# Mutating a nanobody against an Ammoniphilus oxidoreductase domain

The target was an oxidoreductase molybdopterin-binding domain-containing protein from an unclassified Ammoniphilus, and the sequence used may be just one domain of it.

Target sequence: MDWKLCITDPSQEKRIISLEDMERWKDASVPVEDVVPGKQAEAVYLKKIFEELNIPMKNFTQAKVEAEDGFSQQVDRENLETSFLVYKQKGELLTKGFPARLYVPSAPDCLNVKSVVLIELN

Starting nanobody (VHH, 117 residues): QVQLQESGGGLVQPGGSLRLSCAASGFTGSIRNVRWYRQAPGEEREFVAFILLKYSFTNYADSVKGRFTISRDNGKNTLYLQMNSLKPEDTAVYFCVAALSGGGQSWGQGTQVTVSS

Co-folded model of the target and the binder:
């Protein structure tokens, strides 16, 4: 299965994120160990993704984050500022939570969504 | 409630083709994506194909890429799995699975595909 994830901007234009994009954008400063203790993980900030896609955060107020099984969560823009996607653990792509897990550290109970396939910006 | 019914399975020779159908009924507007899985006797279920309906975003297992195509009938609640260049290792019961708004899934009962000379 190819690693890919769909993001739609407020105009509903479809953007496809590849594994190559994630490898280019990954950031060792993402505080994965502080939020998910015991994880050796590789991650990308959502804010970095939005910058690379030229989607200014001022253009939307929230994201609907949808999992492979149809579960979804709405995340307000202010909580997206610190949100990140984990796509690798111990140097390998995720088996549980593939393609990526979203973590929202500023939300209550450190909200997360496994197996994210779609992020809709509104 | 969403109900799914698979059809189109059968016996085919290696190199042959089949088209599986997954007919959805009930509250079909709640369907977010559809997946095909397969299971051979004594094996775990294996992912085959995925389609996110709203954006036609698709993905496939490596073992079927270039041979299988998931699609949707325009204006109808039927999903298809076109299977080309079939191999004996494709022999399995094939299931369609709909993911529903708010979480939750509906499974079909499966259709048998047998690839044998």
């Amino acid at each position: 299965m190819d690693w890919k994830l769909c993001i739609t901007d407020p105009s509903q234009e479809k953007r496809i994120i590849s594994l190559e994009d994630m490898e280019r954008w990954k950031d060792a400063s993402v505080p994965v160990e502080d939020v998910v203790p015991g994880k050796q993980a590789e991650a990308v900030y959502l804010k970095k993704i939005f910058e690379e896609l030229n989607i200014p955060m001022k253009n939307f107020t929230q994201a609907k984050v949808e999992a492979e099984d149809g579960f979804s969560q709405q995340v307000d823009r202010e909580n997206l500022e610190t949100s990140f996607l984990v796509y690798k653990q111990k140097g390998e792509l995720l088996t549980k939570g593939f393609p990526a897990r979203l973590y929202v550290p500023s939300a209550p109970d450190c909200l997360n969504v496994k197996s994210v396939v779609l992020i809709e910006l509104n | 409630q969403v109900q799914l019914q698979e059809s189109g399975g059968g016996l085919v020779q290696p190199g042959g083709s089949l088209r599986l159908s997954c007919a959805a009924s009930g509250f079909t507007g709640s369907i977010r994506n559809v997946r095909w899985y397969r299971q051979a006797p004594g094996e775990e279920r294996e992912f085959v194909a995925f389609i996110l309906l709203k954006y036609s975003f698709t993905n496939y297992a490596d073992s079927v890429k270039g041979r299988f195509t998931i699609s949707r009938d325009n204006g109808k609640n039927t999903l298809y799995l076109q299977m080309n260049s079939l191999k004996p290792e494709d022999t399995a019961v094939y299931f369609c699975v709909a993911a529903l708004s708010g979480g939750g899934q509906s499974w079909g009962q499966g259709t048998q595909v047998t690839v044998s000379s």

The site took in the target's N-terminus (Met1, Asp2, Lys4), strand residues including Cys6, Thr8, Lys14, Ile16, Glu66, Leu118 and Glu120, and an acidic loop carrying Glu68 and Asp69. Numbering is sequential along each chain, not by an antibody scheme.

All structures and binding outcomes here are computational predictions, and none was measured. In each round, a script mutated the best design so far, and the variant was compared with that design.

## 1. Thr28→Ile + Ala99→Gly

This pair was predicted to be very harmful and was dropped. Thr28 in CDR1 had no stable contact with the target, while Ala99 in CDR3 rested against target Asp69. The variant could not be placed reliably on the target, and this round alone could not say which mutation was responsible.

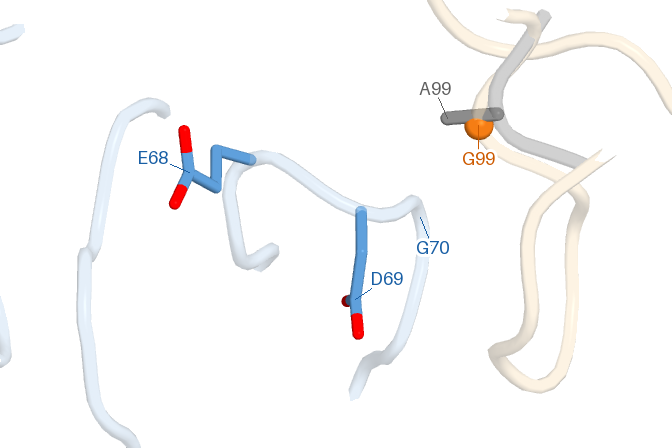
Ala99→Gly near target Glu68, Asp69 and Gly70, with the old side chain gray, the new one orange and target residues blue, as in all the close-ups. The close-ups each come from a single predicted structure, whose polar contacts are dashed; some don't hold up in repeat predictions, and the text doesn't count them.

## 2. Gly102→Tyr

The variant ranked worse, so glycine stayed. Gly102 in CDR3 had only grazed target Gly70 and Phe71. The tyrosine found no lasting partner, and the nanobody's Ala99 lost its contact with target Asp69. A bulky ring may have disturbed a loop that needed glycine's flexibility.

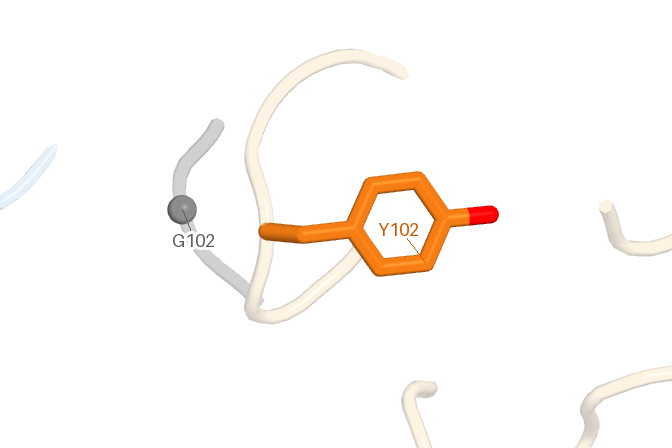
Gly102→Tyr, with the old binder laid onto the new pose and no target residue close enough to draw.

## 3. Arg35→Lys

Lysine was predicted to be helpful and was carried forward. Both side chains at this CDR1 position lay against target Glu68 and formed a salt bridge with it. The slimmer lysine may have fitted more easily beside the acidic loop, but the unchanged contacts did not explain the gain.

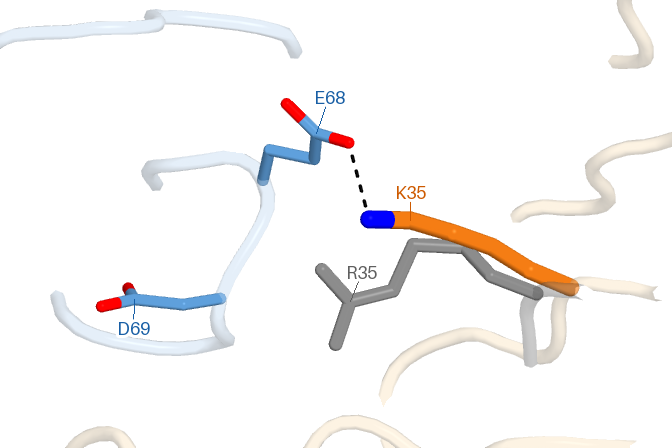
Arg35→Lys beside target Glu68 and Asp69.

## 4. Tyr55→Thr

This mutation scored far below the best design so far and was discarded. Tyr55 in CDR2 had covered target Thr8, Leu118 and Glu120, with a hydrogen bond to Glu120 and a backbone hydrogen bond to Lys14. With threonine, no credible complex emerged. The short side chain probably could not span the strands as the ring had.

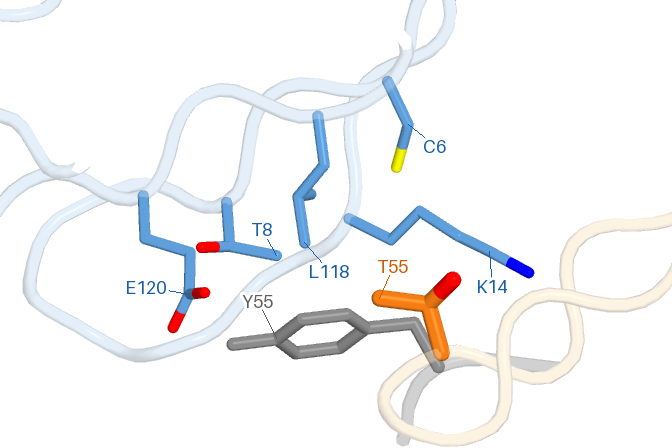
Tyr55→Thr among target Cys6, Thr8, Lys14, Leu118 and Glu120.

## 5. Leu100→Tyr

Tyrosine was predicted to be tolerated, with no clear gain, so leucine remained. Either residue at this CDR3 position merely brushed target Asp69 and Gly70. The side chain apparently lay too far out for a larger ring to add anything.

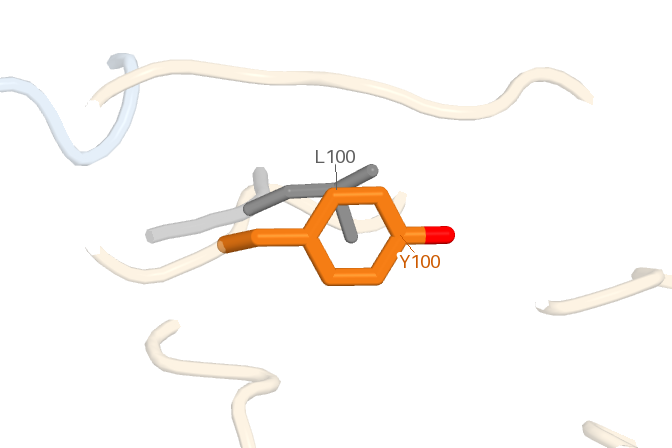
Leu100→Tyr, with no target residue near enough to be shown.

## 6. Gly104→Asn

This variant ranked better and became the best design so far. Gly104 in CDR3 had made a backbone-to-backbone hydrogen bond with target Asp69, whereas asparagine only skimmed that residue. Losing a bond does not account for an improvement. An effect on the loop's shape is possible, but that is a guess.

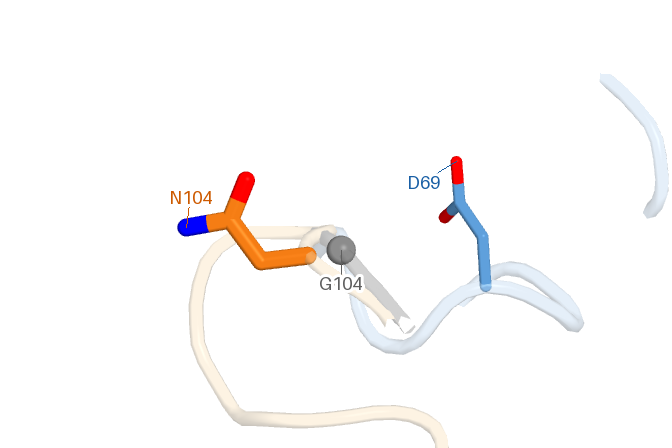
Gly104→Asn next to target Asp69.

## 7. Arg32→Lys + Ala99→Leu

Together these were expected to reduce affinity sharply, and neither was kept. Arg32 in CDR1 had lain against target Glu66 and Gly70 and formed a salt bridge with Glu66, despite the like charge of target Lys64 nearby. Ala99 had touched target Asp69. The variant had no dependable binding position. Lysine's shorter reach or leucine's bulk could have been the cause, and the pair did not separate them.

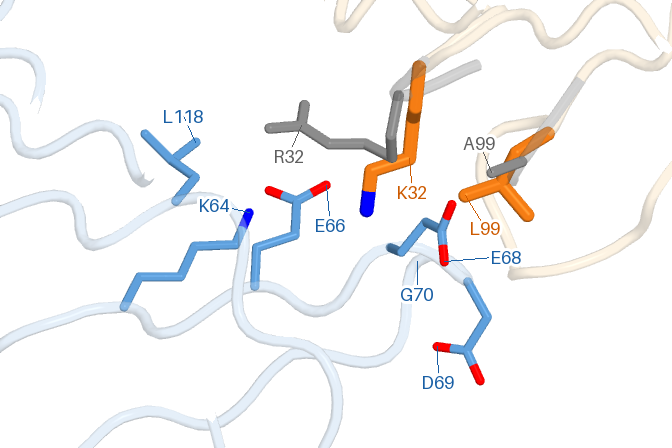
Arg32→Lys + Ala99→Leu with target Lys64, Glu66, Glu68, Asp69, Gly70 and Leu118.

## 8. Tyr55→His

Histidine ranked much worse, and tyrosine stayed. It preserved the hydrogen bonds to target Lys14 and Glu120, still met Thr8 and Leu118, and added Cys6. The contacts therefore looked fine despite the large drop. Perhaps the smaller, more polar ring buried this surface less effectively.

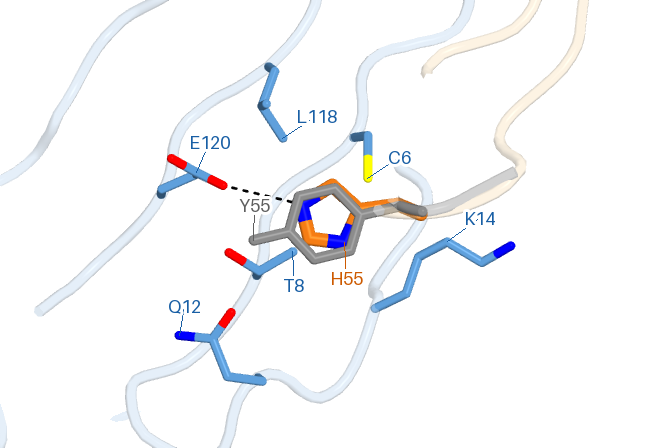
Tyr55→His surrounded by target Cys6, Thr8, Gln12, Lys14, Leu118 and Glu120.

## 9. Leu100→Gln

Glutamine was predicted to be advantageous and was adopted. Like leucine, it made only glancing contact with target Asp69 and Gly70, but the nanobody's Gln105 now settled against Asp69. Since tyrosine had made no difference here, a flexible polar side chain may have suited this peripheral spot and helped CDR3 indirectly.

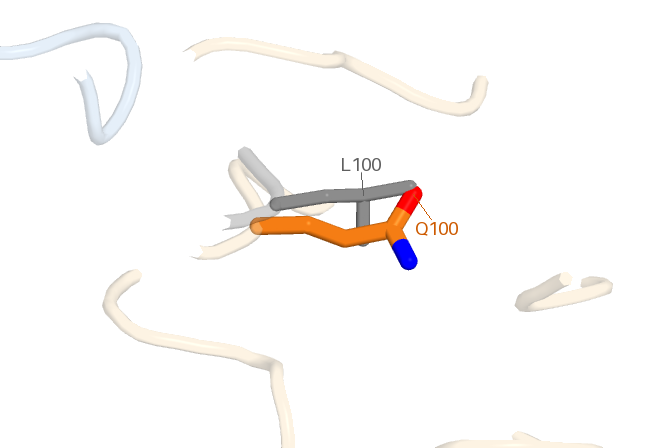
Leu100→Gln, with no target residue within drawing distance.

## 10. Asn59→Pro

Proline scored below the best design so far and was rejected. Asn59 in CDR2 had nestled against target Met1, Asp2 and Lys4 and hydrogen-bonded to the Asp2 backbone. Proline kept only faint contact with Asp2 and Lys4. The nanobody's Tyr60 gained a backbone bond to Asp2, but Thr58 lost its own to Lys4. Proline has no hydrogen-bond donor and constrains the backbone, which probably upset the fit along the target's N-terminus.

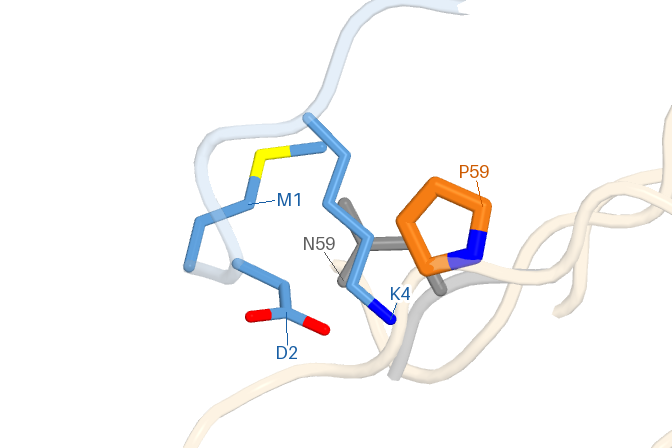
Asn59→Pro alongside target Met1, Asp2 and Lys4.

## 11. Ala99→Val

Valine was predicted to be highly damaging, so alanine was retained. It still touched target Asp69, but the nanobody's Gln105 no longer did. New contacts from Lys35 to target Glu68 and from Lys65 to target Asp2 did not compensate. The branched side chain may have crowded CDR3 against the acidic loop.

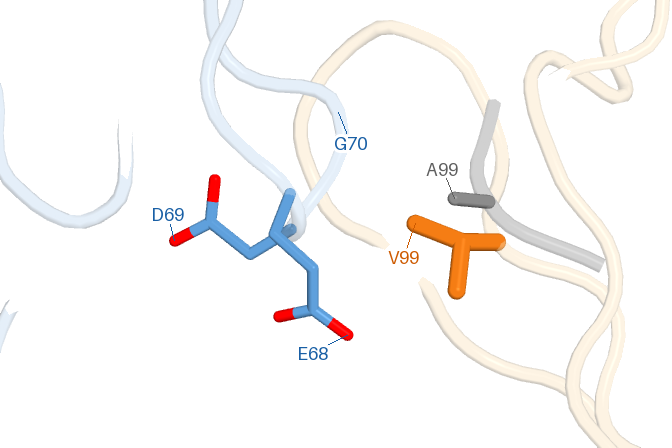
Ala99→Val facing target Glu68, Asp69 and Gly70.

## 12. Tyr55→Met + Asn59→Leu

The pair ranked far worse and was set aside. Methionine reached target Cys6, Thr8 and Lys14 and kept the backbone bond to Lys14, but it lost tyrosine's contact with Leu118 and its hydrogen bonds to Thr8 and Glu120. Leucine touched only target Lys4, giving up Met1 and Asp2, although the nanobody's Tyr60 gained a backbone bond to Asp2. Both mutations removed polar contacts, so either could have contributed.

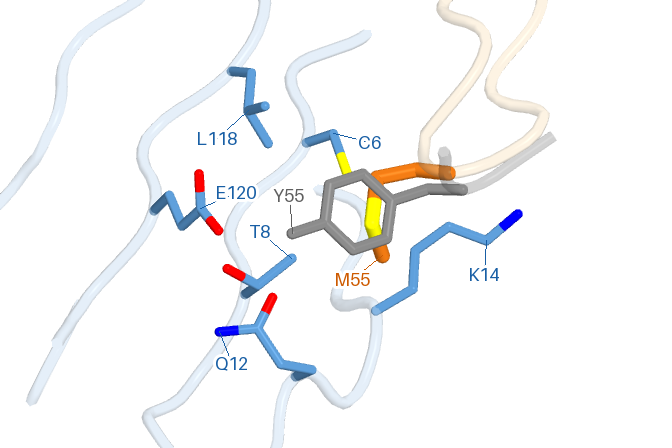
Tyr55→Met amid target Cys6, Thr8, Gln12, Lys14, Leu118 and Glu120.

## 13. Phe57→Tyr

Adding this hydroxyl was expected to reduce affinity greatly, and phenylalanine stayed. Phe57 in CDR2 had sat on target Lys4, Leu5, Cys6 and Ile16. Tyrosine lost Leu5, kept the rest and hydrogen-bonded to the Lys4 backbone. On this largely nonpolar patch, the cost of accommodating a polar group may have outweighed the new bond.

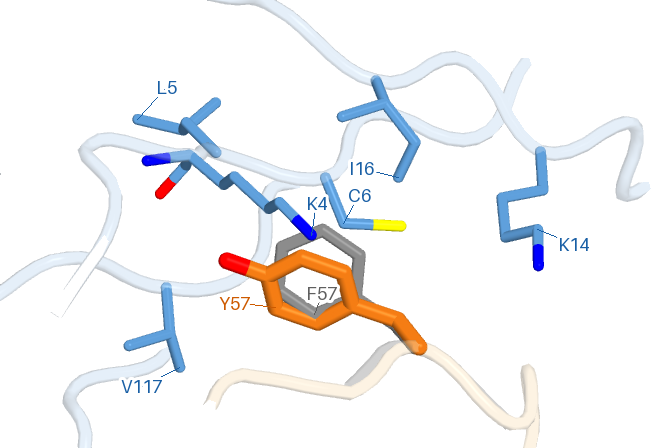
Phe57→Tyr near target Lys4, Leu5, Cys6, Lys14, Ile16 and Val117.

## 14. Ala99→Gly

On its own, this mutation was predicted to be harmless but no improvement, and it was not kept. The contact with target Asp69 faded to a light touch. Set beside valine, this suggested that smallness mattered more than the contact itself. It also cast suspicion on Thr28→Ile, or the combination, in round 1, although the rest of the design had since changed.

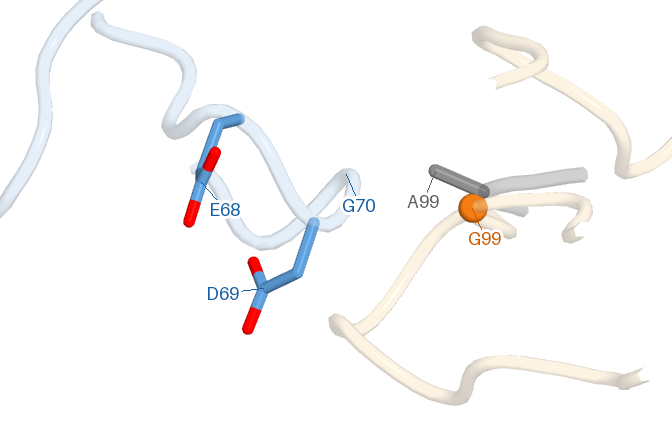
Ala99→Gly by target Glu68, Asp69 and Gly70.

## 15. Asn33→Leu + Lys54→Asp

This variant scored far below the best design so far and went no further. In CDR1, leucine leaned on target Glu68 but could not reproduce asparagine's hydrogen bond to that residue's backbone. In CDR2, aspartate lost lysine's salt bridge to target Glu120, which it would tend to repel, and found no other partner. The nanobody's Gly102 also lost its backbone bond to target Gly70, while Lys65 gained contact with target Asp2. The blame could not be divided between the mutations.

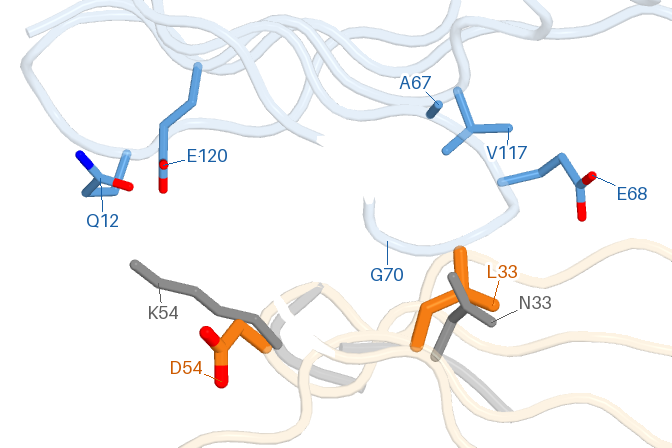
Asn33→Leu + Lys54→Asp with target Gln12, Ala67, Glu68, Gly70, Val117 and Glu120.

## 16. Tyr55→Gly

Removing the side chain was predicted to be severely harmful, so tyrosine remained. Nothing was left to cover target Thr8, Leu118 and Glu120, and the modelling found no convincing complex. As with threonine and histidine, the position appeared to need a large ring.

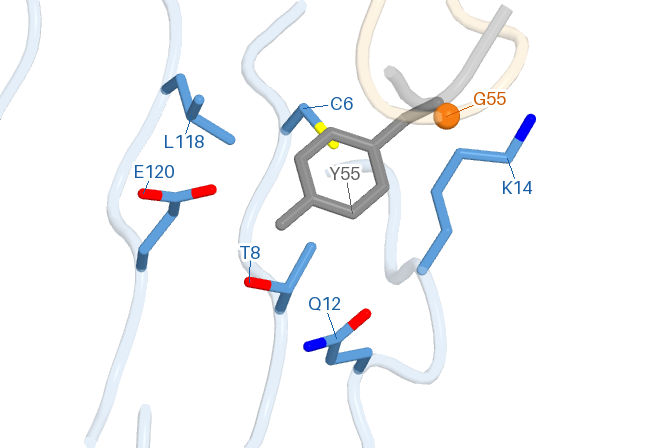
Tyr55→Gly laid onto the earlier design's pose, with target Cys6, Thr8, Gln12, Lys14, Leu118 and Glu120.

## 17. Leu52→Gly

Glycine ranked much worse and was not retained. Leu52 in CDR2 had made a hydrophobic contact with target Leu118, and without it the nanobody's placement became uncertain. Glycine may have left a cavity, loosened CDR2, or both.

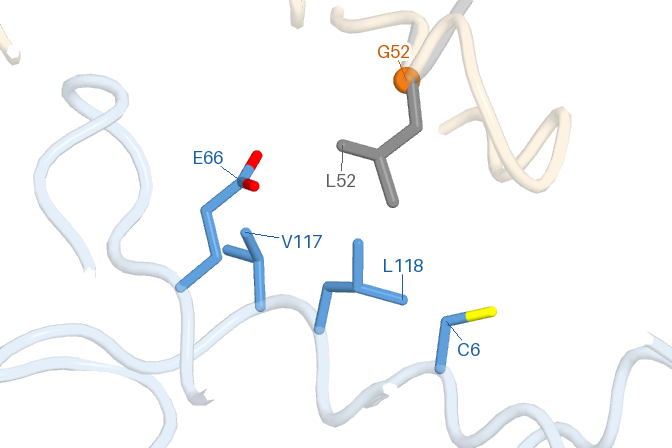
Leu52→Gly laid onto the earlier design's pose, with target Cys6, Glu66, Val117 and Leu118.

## 18. Tyr55→Trp + Phe57→Val

This pair was expected to enhance affinity, and both mutations were carried forward. Tryptophan spread across target Thr8, Gln12, Lys14 and Leu118. It kept the hydrogen bonds to Lys14 and Glu120, though not the one to Thr8. Valine held on to target Cys6 and Ile16 but gave up Lys4 and Leu5, and the nanobody's Asn59 also lost Lys4. The smaller valine may have made room for the broader ring while keeping its patch nonpolar. Neither was tried alone, so the credit belongs to the pair.

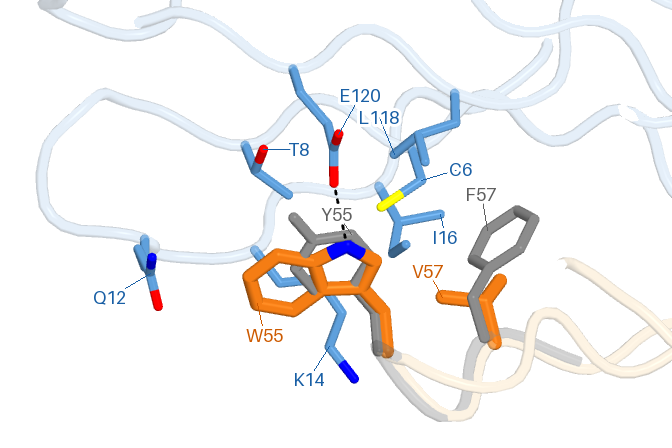
Tyr55→Trp + Phe57→Val against target Cys6, Thr8, Gln12, Lys14, Ile16, Leu118 and Glu120.

## 19. Asn59→Asp

Aspartate was predicted to be strongly damaging, and asparagine stayed. The contacts with target Met1 and Asp2 survived, including the hydrogen bond to the Asp2 backbone, but a negative charge now sat beside Asp2. The nanobody's Asp62, already near that residue, lost its bond to the Met1 backbone. Repulsion among these acidic groups was the likely cause.

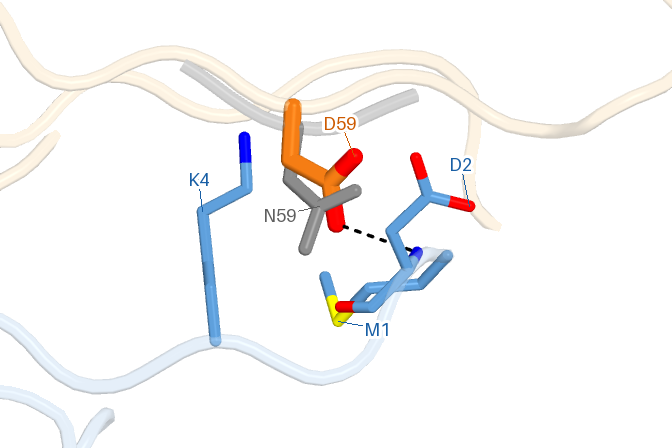
Asn59→Asp beside target Met1, Asp2 and Lys4.

## The best design and what the target wants

The best design came from round 18 and carried Arg35→Lys + Tyr55→Trp + Phe57→Val + Leu100→Gln + Gly104→Asn. It ranked far better than the start, and its interface was predicted with confidence.

Final sequence: QVQLQESGGGLVQPGGSLRLSCAASGFTGSIRNVKWYRQAPGEEREFVAFILLKWSVTNYADSVKGRFTISRDNGKNTLYLQMNSLKPEDTAVYFCVAAQSGGNQSWGQGTQVTVSS

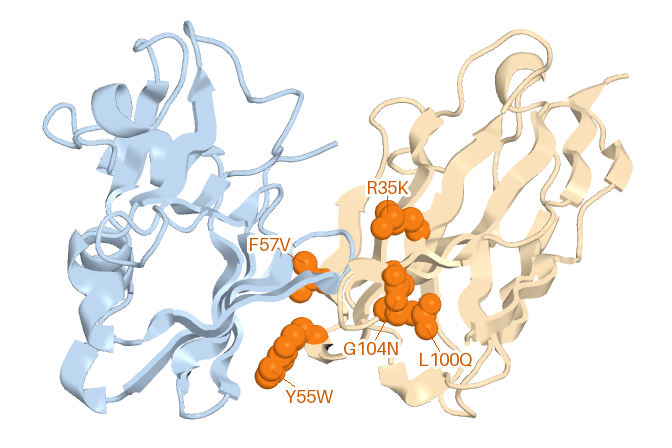
The whole final complex, with the target pale blue, the binder pale orange and side chains that differ from the start as orange spheres.

The predictions favored a hydrophobic anchor in the nanobody's CDR2: a large aromatic at 55 that covers target Thr8 and Leu118 and hydrogen-bonds to Glu120, leucine at 52 against Leu118, and a nonpolar residue at 57 on Cys6 and Ile16. Tryptophan with valine was the best pairing tried at 55 and 57. Along the target's N-terminus, they favored neutral, hydrogen-bonding Asn59.

Around that anchor, the best model met acidic target residues with basic or polar partners. Arg32 paired with target Glu66, Lys54 with Glu120 and Lys65 with Asp2, while Asn33 and Lys35 bonded to the Glu68 backbone. Of these positions, only 35 was tested alone. In CDR3, the predictions favored a small residue at 99, glycine at 102, and polar amides at 100 and 104.

They argued against shrinking 52 or 55, adding a hydroxyl at 57, putting proline or a negative charge at 59, and adding bulk at 99 or 102.